# Minibinder interface with an integron-associated effector binding protein

The target was an integron-associated effector binding protein domain-containing protein from Actinomycetes, possibly a single domain of it.

Target sequence: MKVTERAALTVTGIEVVAGFGDLRTAVPAAWTMLFSRCSELPAPQDGVFVEMSTELGKGRYREVVGVAVEGNAYTPQGMRTVRFPAGRFLHHRHEGQVKDITLGFEAMYAWAAETGLRLGPRKVDVGYRLDSLDGPHDLFIDIVE

Starting minibinder, 63 residues: HKFSEEEREKIKKMLLYLILKAIGQYGEPDEKKLRKIQKLVMTKEDIDELFREVEEYLKEMAQ

A model of the two together, with the target as the first chain:
């Protein structure tokens, strides 16, 4: 666990907005759509796909799955390009199985509580790689000051 | 970006992993449905047909 600064991150991909109970199907459907339309996107930077989750309140979430893009990349029809501003993030490198990424985020919240750090609503998961499914994921949660 | 044959196999595995992650993160596992999607991913050769069948599977789960 450490606090780190990141440059702004721009992601183009599929966005879904749903309540928690609907994410079980909405998020995998978004990934399926992304892969089916991957020919419309630039090659993923470093071969990595990215997922962002934003808590909107009242049990609702915004999920974006996609690829990091440079500058003013074209946004295909039915996709979104979302900018995550530069700032301070809590960073955790998850080296376990993909199914346990939620436990990684839970550990980040616990660590922040112990150290008096306030965390915001945005989470970023960087590490979905076609050539290394069990490779590490870099998990980020924004810091509120 | 068109997928090579090797990349298509990796996408199938990634998609299965993402489905498993979503089931574990947002809901309770259904072992019968899980075995069904695992078999589909492991045996379907045509990736465009796989995407269509996965979308149908997910729509059925949502209802």
């Amino acid at each position: 666990m450490k606090v780190t600064e990141r440059a702004a991150l721009t992601v183009t991909g599929i966005e879904v907005v749903a309540g928690f109970g609907d994410l079980r199907t909405a998020v995998p459907a978004a990934w399926t759509m992304l892969f089916s339309r991957c020919s419309e996107l630039p090659a993923p930077q470093d071969g990595v796909f990215v997922e962002m989750s934003t808590e909107l309140g009242k049990g609702r979430y915004r999920e974006v799955v996609g690829v990091a893009v440079e500058g003013n990349a074209y946004t295909p029809q039915g996709m979104r390009t979302v900018r995550f501003p530069a700032g301070r993030f809590l960073h955790h490198r998850h080296e376990g199985q993909v199914k346990d990424i939620t436990l990684g985020f839970e550990a980040m919240y616990a660590w922040a509580a112990e150290t008096g750090l306030r965390l915001g609503p945005r989470k970023v998961d960087v590490g979905y790689r076609l050539d290394s499914l069990d490779g590490p994921h870099d998990l980020f949660i924004d810091i509120v000051e | 970006h068109k997928f090579s044959e090797e990349e298509r196999e990796k996408i199938k595995k990634m998609l299965l992993y993402l489905i498993l992650k979503a089931i574990g993160q947002y809901g309770e596992p259904d072992e019968k449905k899980l075995r069904k999607i695992q078999k589909l991913v492991m045996t379907k050769e045509d990736i465009d047909e796989l995407f269509r069948e996965v979308e149908e599977y997910l729509k059925e789960m949502a209802q």

The site ran along a helical stretch of the target from F20 to S36. It also took in strand residues such as E51 and Y128, a helical patch around V98, and a loop bearing L130 and L133.

All structures and binding effects here were computed by a predictive model, and none was measured. Each variant introduced swaps into the template, meaning the best binder up to that point.

## Helices 1 and 3 along the target's helical face

The first variant was L58W+A62E, in helix 3, where L58 rested on target P28 and A29, and A62 on target T25. Predicted binding was weaker. W58 reached target T25 as well, but E62 hardly met it, and helix 1 lost contacts with target F35 and R24. The added bulk may have disturbed the binder's seating, though neither swap was tested alone.

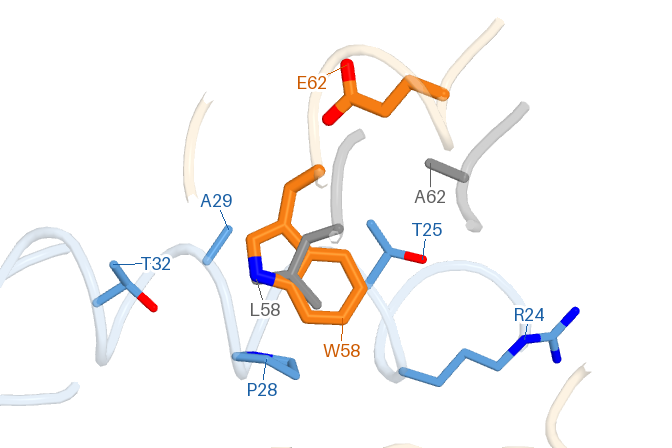
L58W+A62E near target T25, P28 and A29, with old side chains in gray, new ones in orange and target residues in blue. In every panel, a dashed line is a polar contact in that particular model; the text counts only contacts that most of the models share.

M14E+L15F altered helix 1, where M14 lay among target F35, Y128, R129, L130 and L133, and L15 touched target T32. Computed binding went down sharply, and the variant could not be placed reliably. Putting a charge into the methionine's largely hydrophobic surroundings was a plausible cause, although the larger F15 may also have contributed.

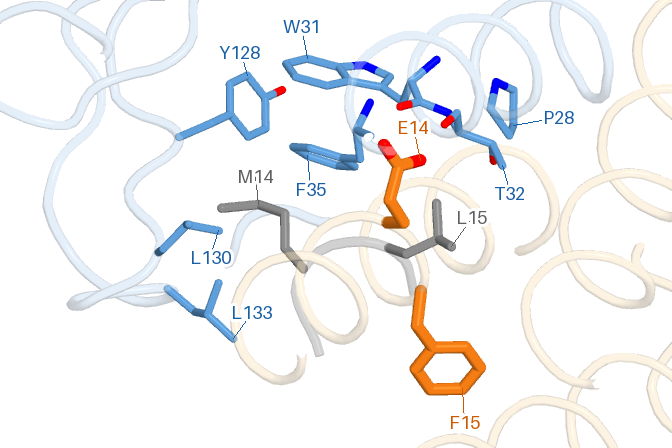
M14E+L15F laid onto the template's pose, near target T32, F35, Y128, L130 and L133.

In Y17A+L18I, the outgoing tyrosine touched target V98 and L133, and the leucine touched target W31, F35 and Y128. This variant was expected to be a much stronger binder and became the template. A17 retained target V98, and I18 kept all the leucine's partners. Elsewhere, binder F3, E7 and Q25 gained contacts, while K10, M14 and K21 lost some. Removing the ring or branching the side chain nearer the backbone may have let helix 1 settle better, but the swaps' effects could not be separated.

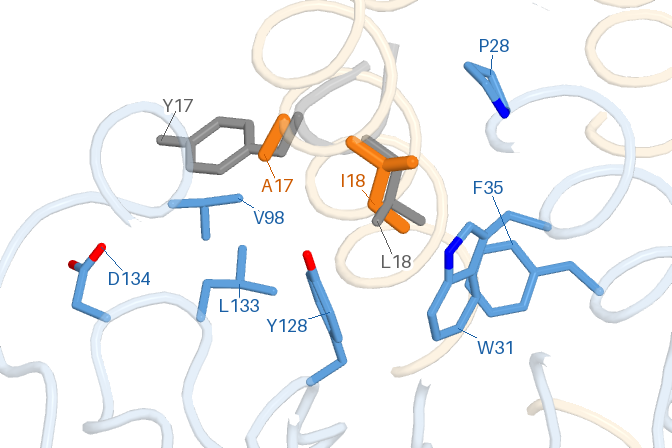
Y17A+L18I with target W31, F35, V98, Y128 and L133.

F51L replaced a helix 3 ring that lay against target T32, F35 and S36. Predicted binding was greatly reduced. Leucine reached the same residues, but binder L15 lost target T32, and binder M61 lost its contact and backbone hydrogen bond with target R24. The phenyl ring's shape probably helped position the helices in this pose.

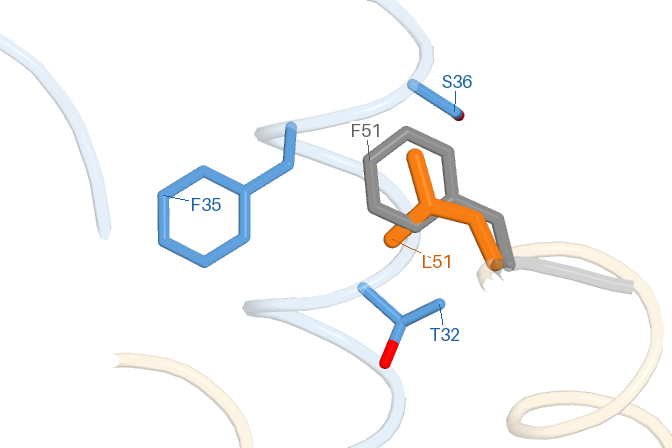
F51L beside target T32, F35 and S36.

I19L+F51Y added a hydroxyl to that ring and changed I19, which only grazed target P28. The pair was computed to be strongly unfavorable. L19 sat more fully against target P28, while Y51 touched target T32 and M33, leaving F35 and S36. Binder H1 also lost its backbone hydrogen bonds to the target. Together with F51L, this suggested that the spot suited an unmodified phenyl ring, though I19L may have shared the blame.

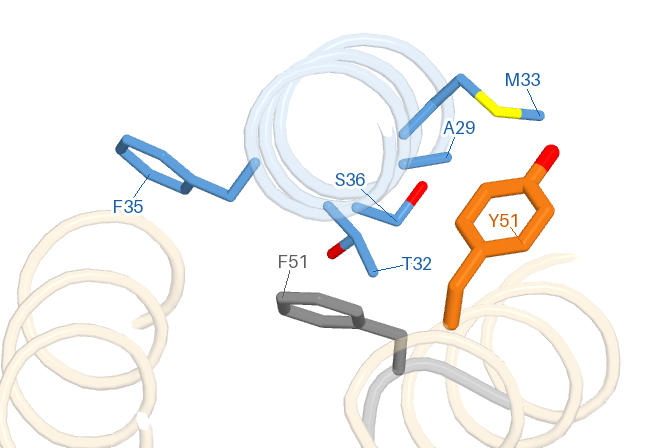
F51Y with target T32, M33, F35 and S36.

## Helix 2 and the polar contacts of helix 1

Q38M changed a helix 2 glutamine that had no consistent contact with the target. Predicted binding was improved, and the swap joined Y17A+L18I in the template. M38 met target T32 and the pose shifted: binder K10 and M14 regained target L130, binder Y26 reached target V27, and binder H1 gave up its backbone hydrogen bonds. A flexible nonpolar chain can sit well against threonine's methyl group, which may have favored the new arrangement.

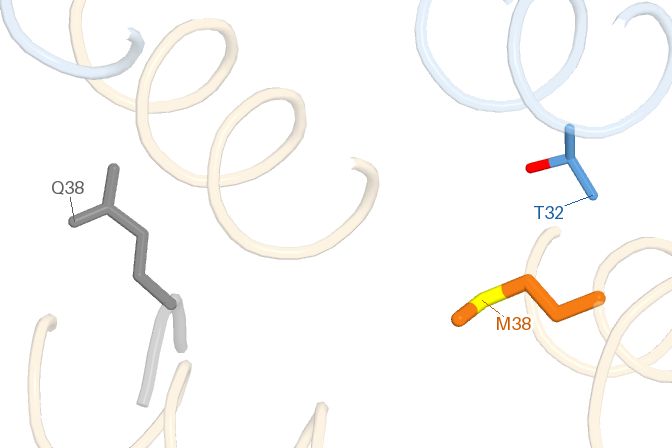
Q38M next to target T32, with the old binder laid onto the new pose.

H1D+K21A changed the now disengaged H1 along with K21, which formed a salt bridge with target E51, hydrogen-bonded to target Y128 and touched target K99 and I101. Predicted binding was essentially unchanged. A21 lay against target V98 and Y128, which also gained contacts from binder L20 and A17, respectively. This nonpolar contact may have offset the lost polar bonds.

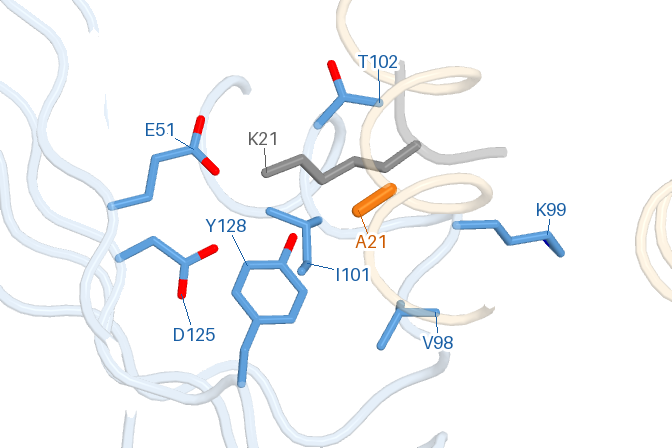
K21A among target E51, V98, K99, I101 and Y128.

L34F enlarged a helix 2 leucine seated on target P28 and A29. Computed binding went down. F34 kept both partners and binder P29 reached target R24, but binder M38 came off target T32. The ring may have been too bulky for helix 2 to lie close.

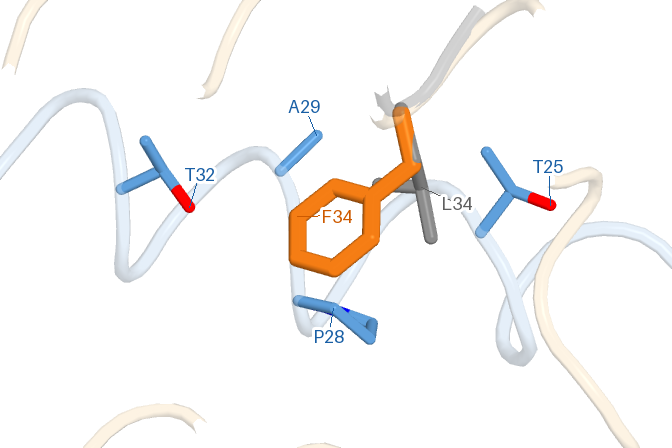
L34F against target P28 and A29, with T25 and T32 nearby.

K21D+K33F reversed the charge facing target E51 and replaced K33, which just brushed target T25. Computed binding stayed about level. D21 touched only target V98, and F33 leaned on target T25. The salt bridge again appeared dispensable, although F33 may have compensated. Binder M38 and V41 both lost target T32, so losing the M38 contact did not always carry a net penalty.

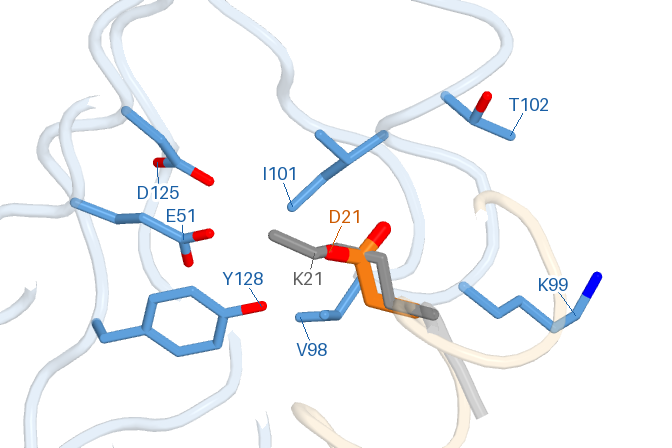
K21D with target E51, V98, K99 and Y128.

## The binder's N-terminus and loop

H1N changed only the first residue, which had no lasting partner on the target. Predicted binding remained about the same. The asparagine found no partner either, consistent with a terminus outside the interface.

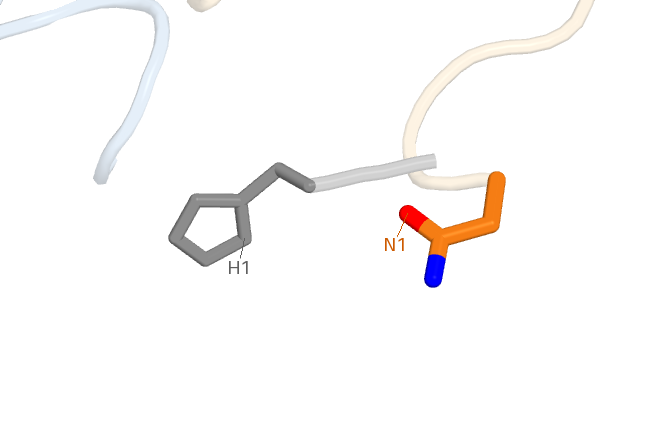
H1N with the old binder laid onto the new pose and no target residue near enough to draw.

P29Y replaced a loop proline that skimmed target R24 and T25. The result was expected to be a weaker binder. Y29 settled against target R24, but binder Y26 lost target V27 and binder M38 lost target T32. Proline's rigid backbone may have held the loop in a shape that suited the helices on either side.

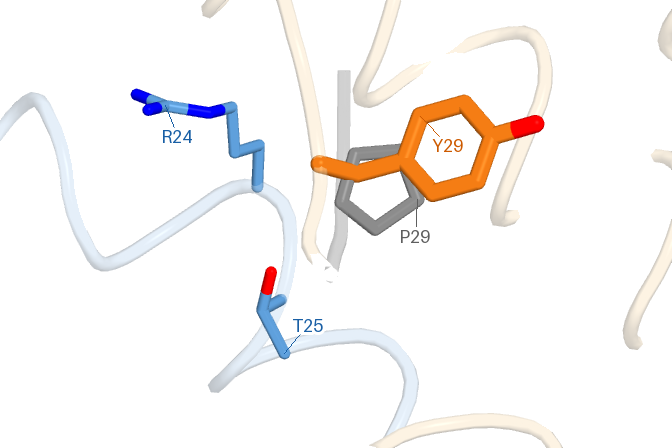
P29Y beside target R24 and T25.

## The middle of helix 1 and the periphery

A17N+D46E involved A17, now touching target V98 and L133, and D46, a helix 3 residue without a regular target contact. The pair was computed to be roughly neutral. N17 kept target V98 alone, and E46 stayed unengaged. Binder F3 gained contacts around target F35 as binder V41 lost some, perhaps an even trade.

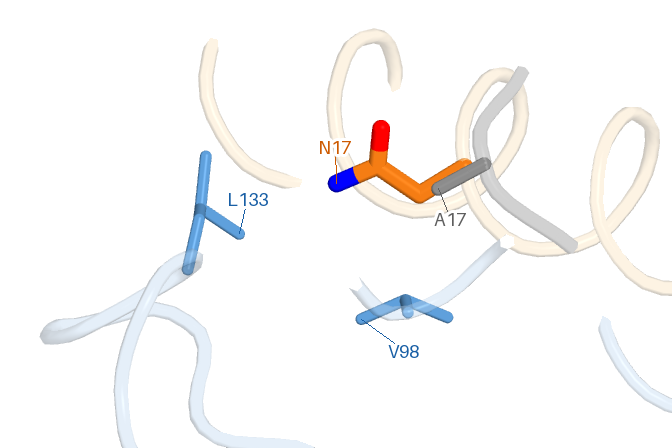
A17N near target V98 and L133.

A17P put proline in place of the same alanine beside target V98 and L133. Computed binding hardly moved. P17 retained target V98, while binder M14 lost target Y128 and binder V41 lost target F35. Proline usually strains a helix, and the contacts did not explain why it was tolerated.

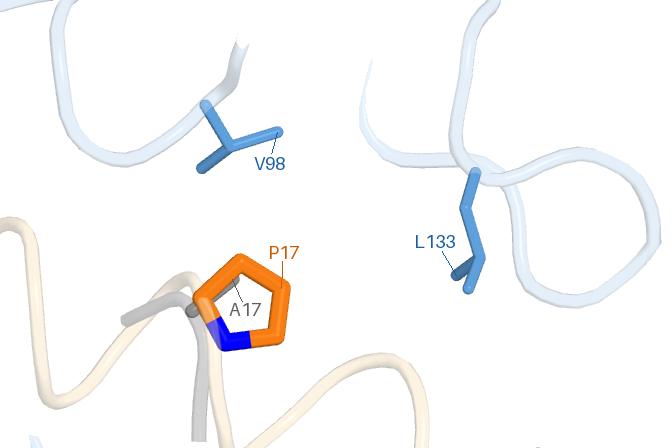
A17P near target V98 and L133.

In L15W+Y57Q, the original leucine nestled against target W31, T32 and F35, and the tyrosine against target K99. Predicted binding was reduced. W15 hydrogen-bonded to target T32 and kept target F35 but lost W31, while Q57 only grazed target L133. Binder Y26 gained a hydrogen bond to target E51, but binder K10 and L40 lost contacts. An oversized indole, the missing tyrosine ring, or both could have been responsible.

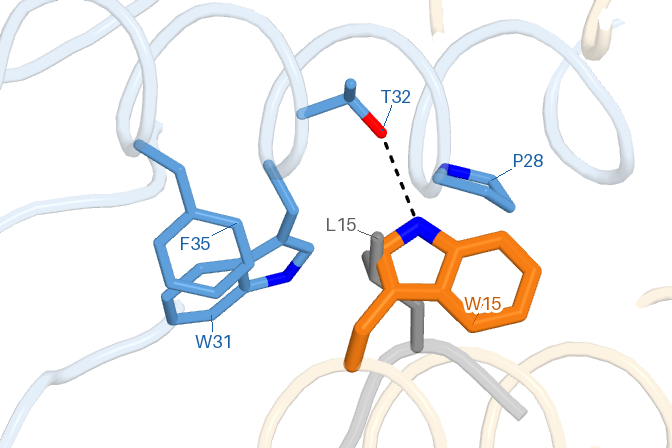
L15W with target P28, W31, T32 and F35.

I18W+Q25L replaced I18, which in this pose touched target P28 and W31, and Q25, which hydrogen-bonded to target T102. The variant was expected to bind about as well as the template. W18 added target V27 and Y128 and a hydrogen bond to target E51, while L25 moved to target F20. Losing the T102 bond and binder K21's salt bridge may have canceled those gains.

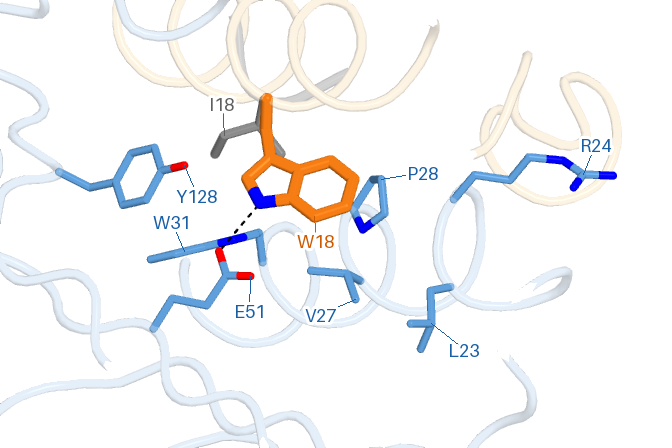
I18W among target V27, P28, W31, E51 and Y128.

H1M placed a nonpolar chain at the N-terminus, where histidine made no persistent target contact. Predicted binding was effectively unchanged. Methionine made none either, so the chemistry here probably mattered little.

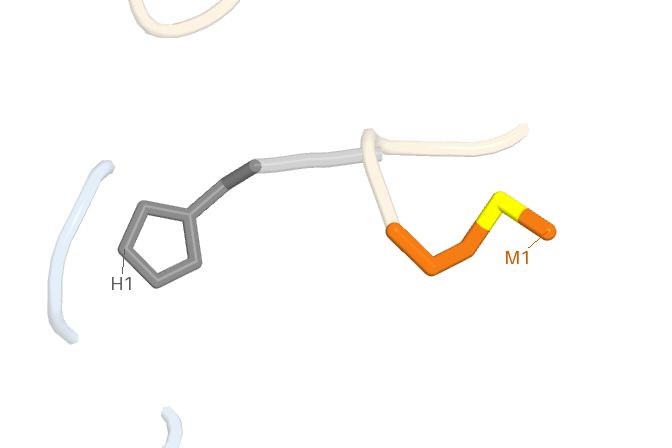
H1M with the old binder laid onto the new pose and no target residue within drawing range.

## The whole interface

The best design was Y17A+L18I+Q38M, with a confidently modelled interface and much stronger predicted binding than the start.

Final sequence: HKFSEEEREKIKKMLLAIILKAIGQYGEPDEKKLRKIMKLVMTKEDIDELFREVEEYLKEMAQ

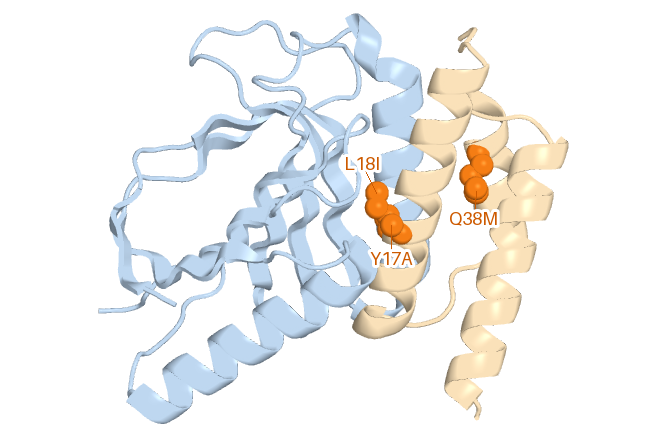
The final complex, with the target in pale blue, the binder in pale orange and side chains differing from the start as orange spheres.

The predictions favored a mostly nonpolar face of medium-sized side chains. On helix 1, M14 sat between target F35 and the Y128–L133 stretch, while L15 and I18 covered target P28, W31, T32 and F35. On helix 2, L34, I37, M38, L40 and V41 followed the target from P28 to S36, with methionine favored over glutamine at 38. Binder Y26 covered target F20, L23, R24 and V27.

Other binder positions were more permissive. Position 17 accepted alanine, asparagine or proline, all smaller than the original tyrosine, and 18 accepted tryptophan alongside Q25L. Neither the histidine at 1 nor the salt bridge from 21 appeared necessary.

The predictions argued against aromatic replacements for binder P29 and L34 and, on the weaker evidence of paired swaps, against a negative charge at 14 or large rings at 15 and 58. They also favored keeping phenylalanine at binder position 51, although it was tested only before the pose shifted and took it out of the interface.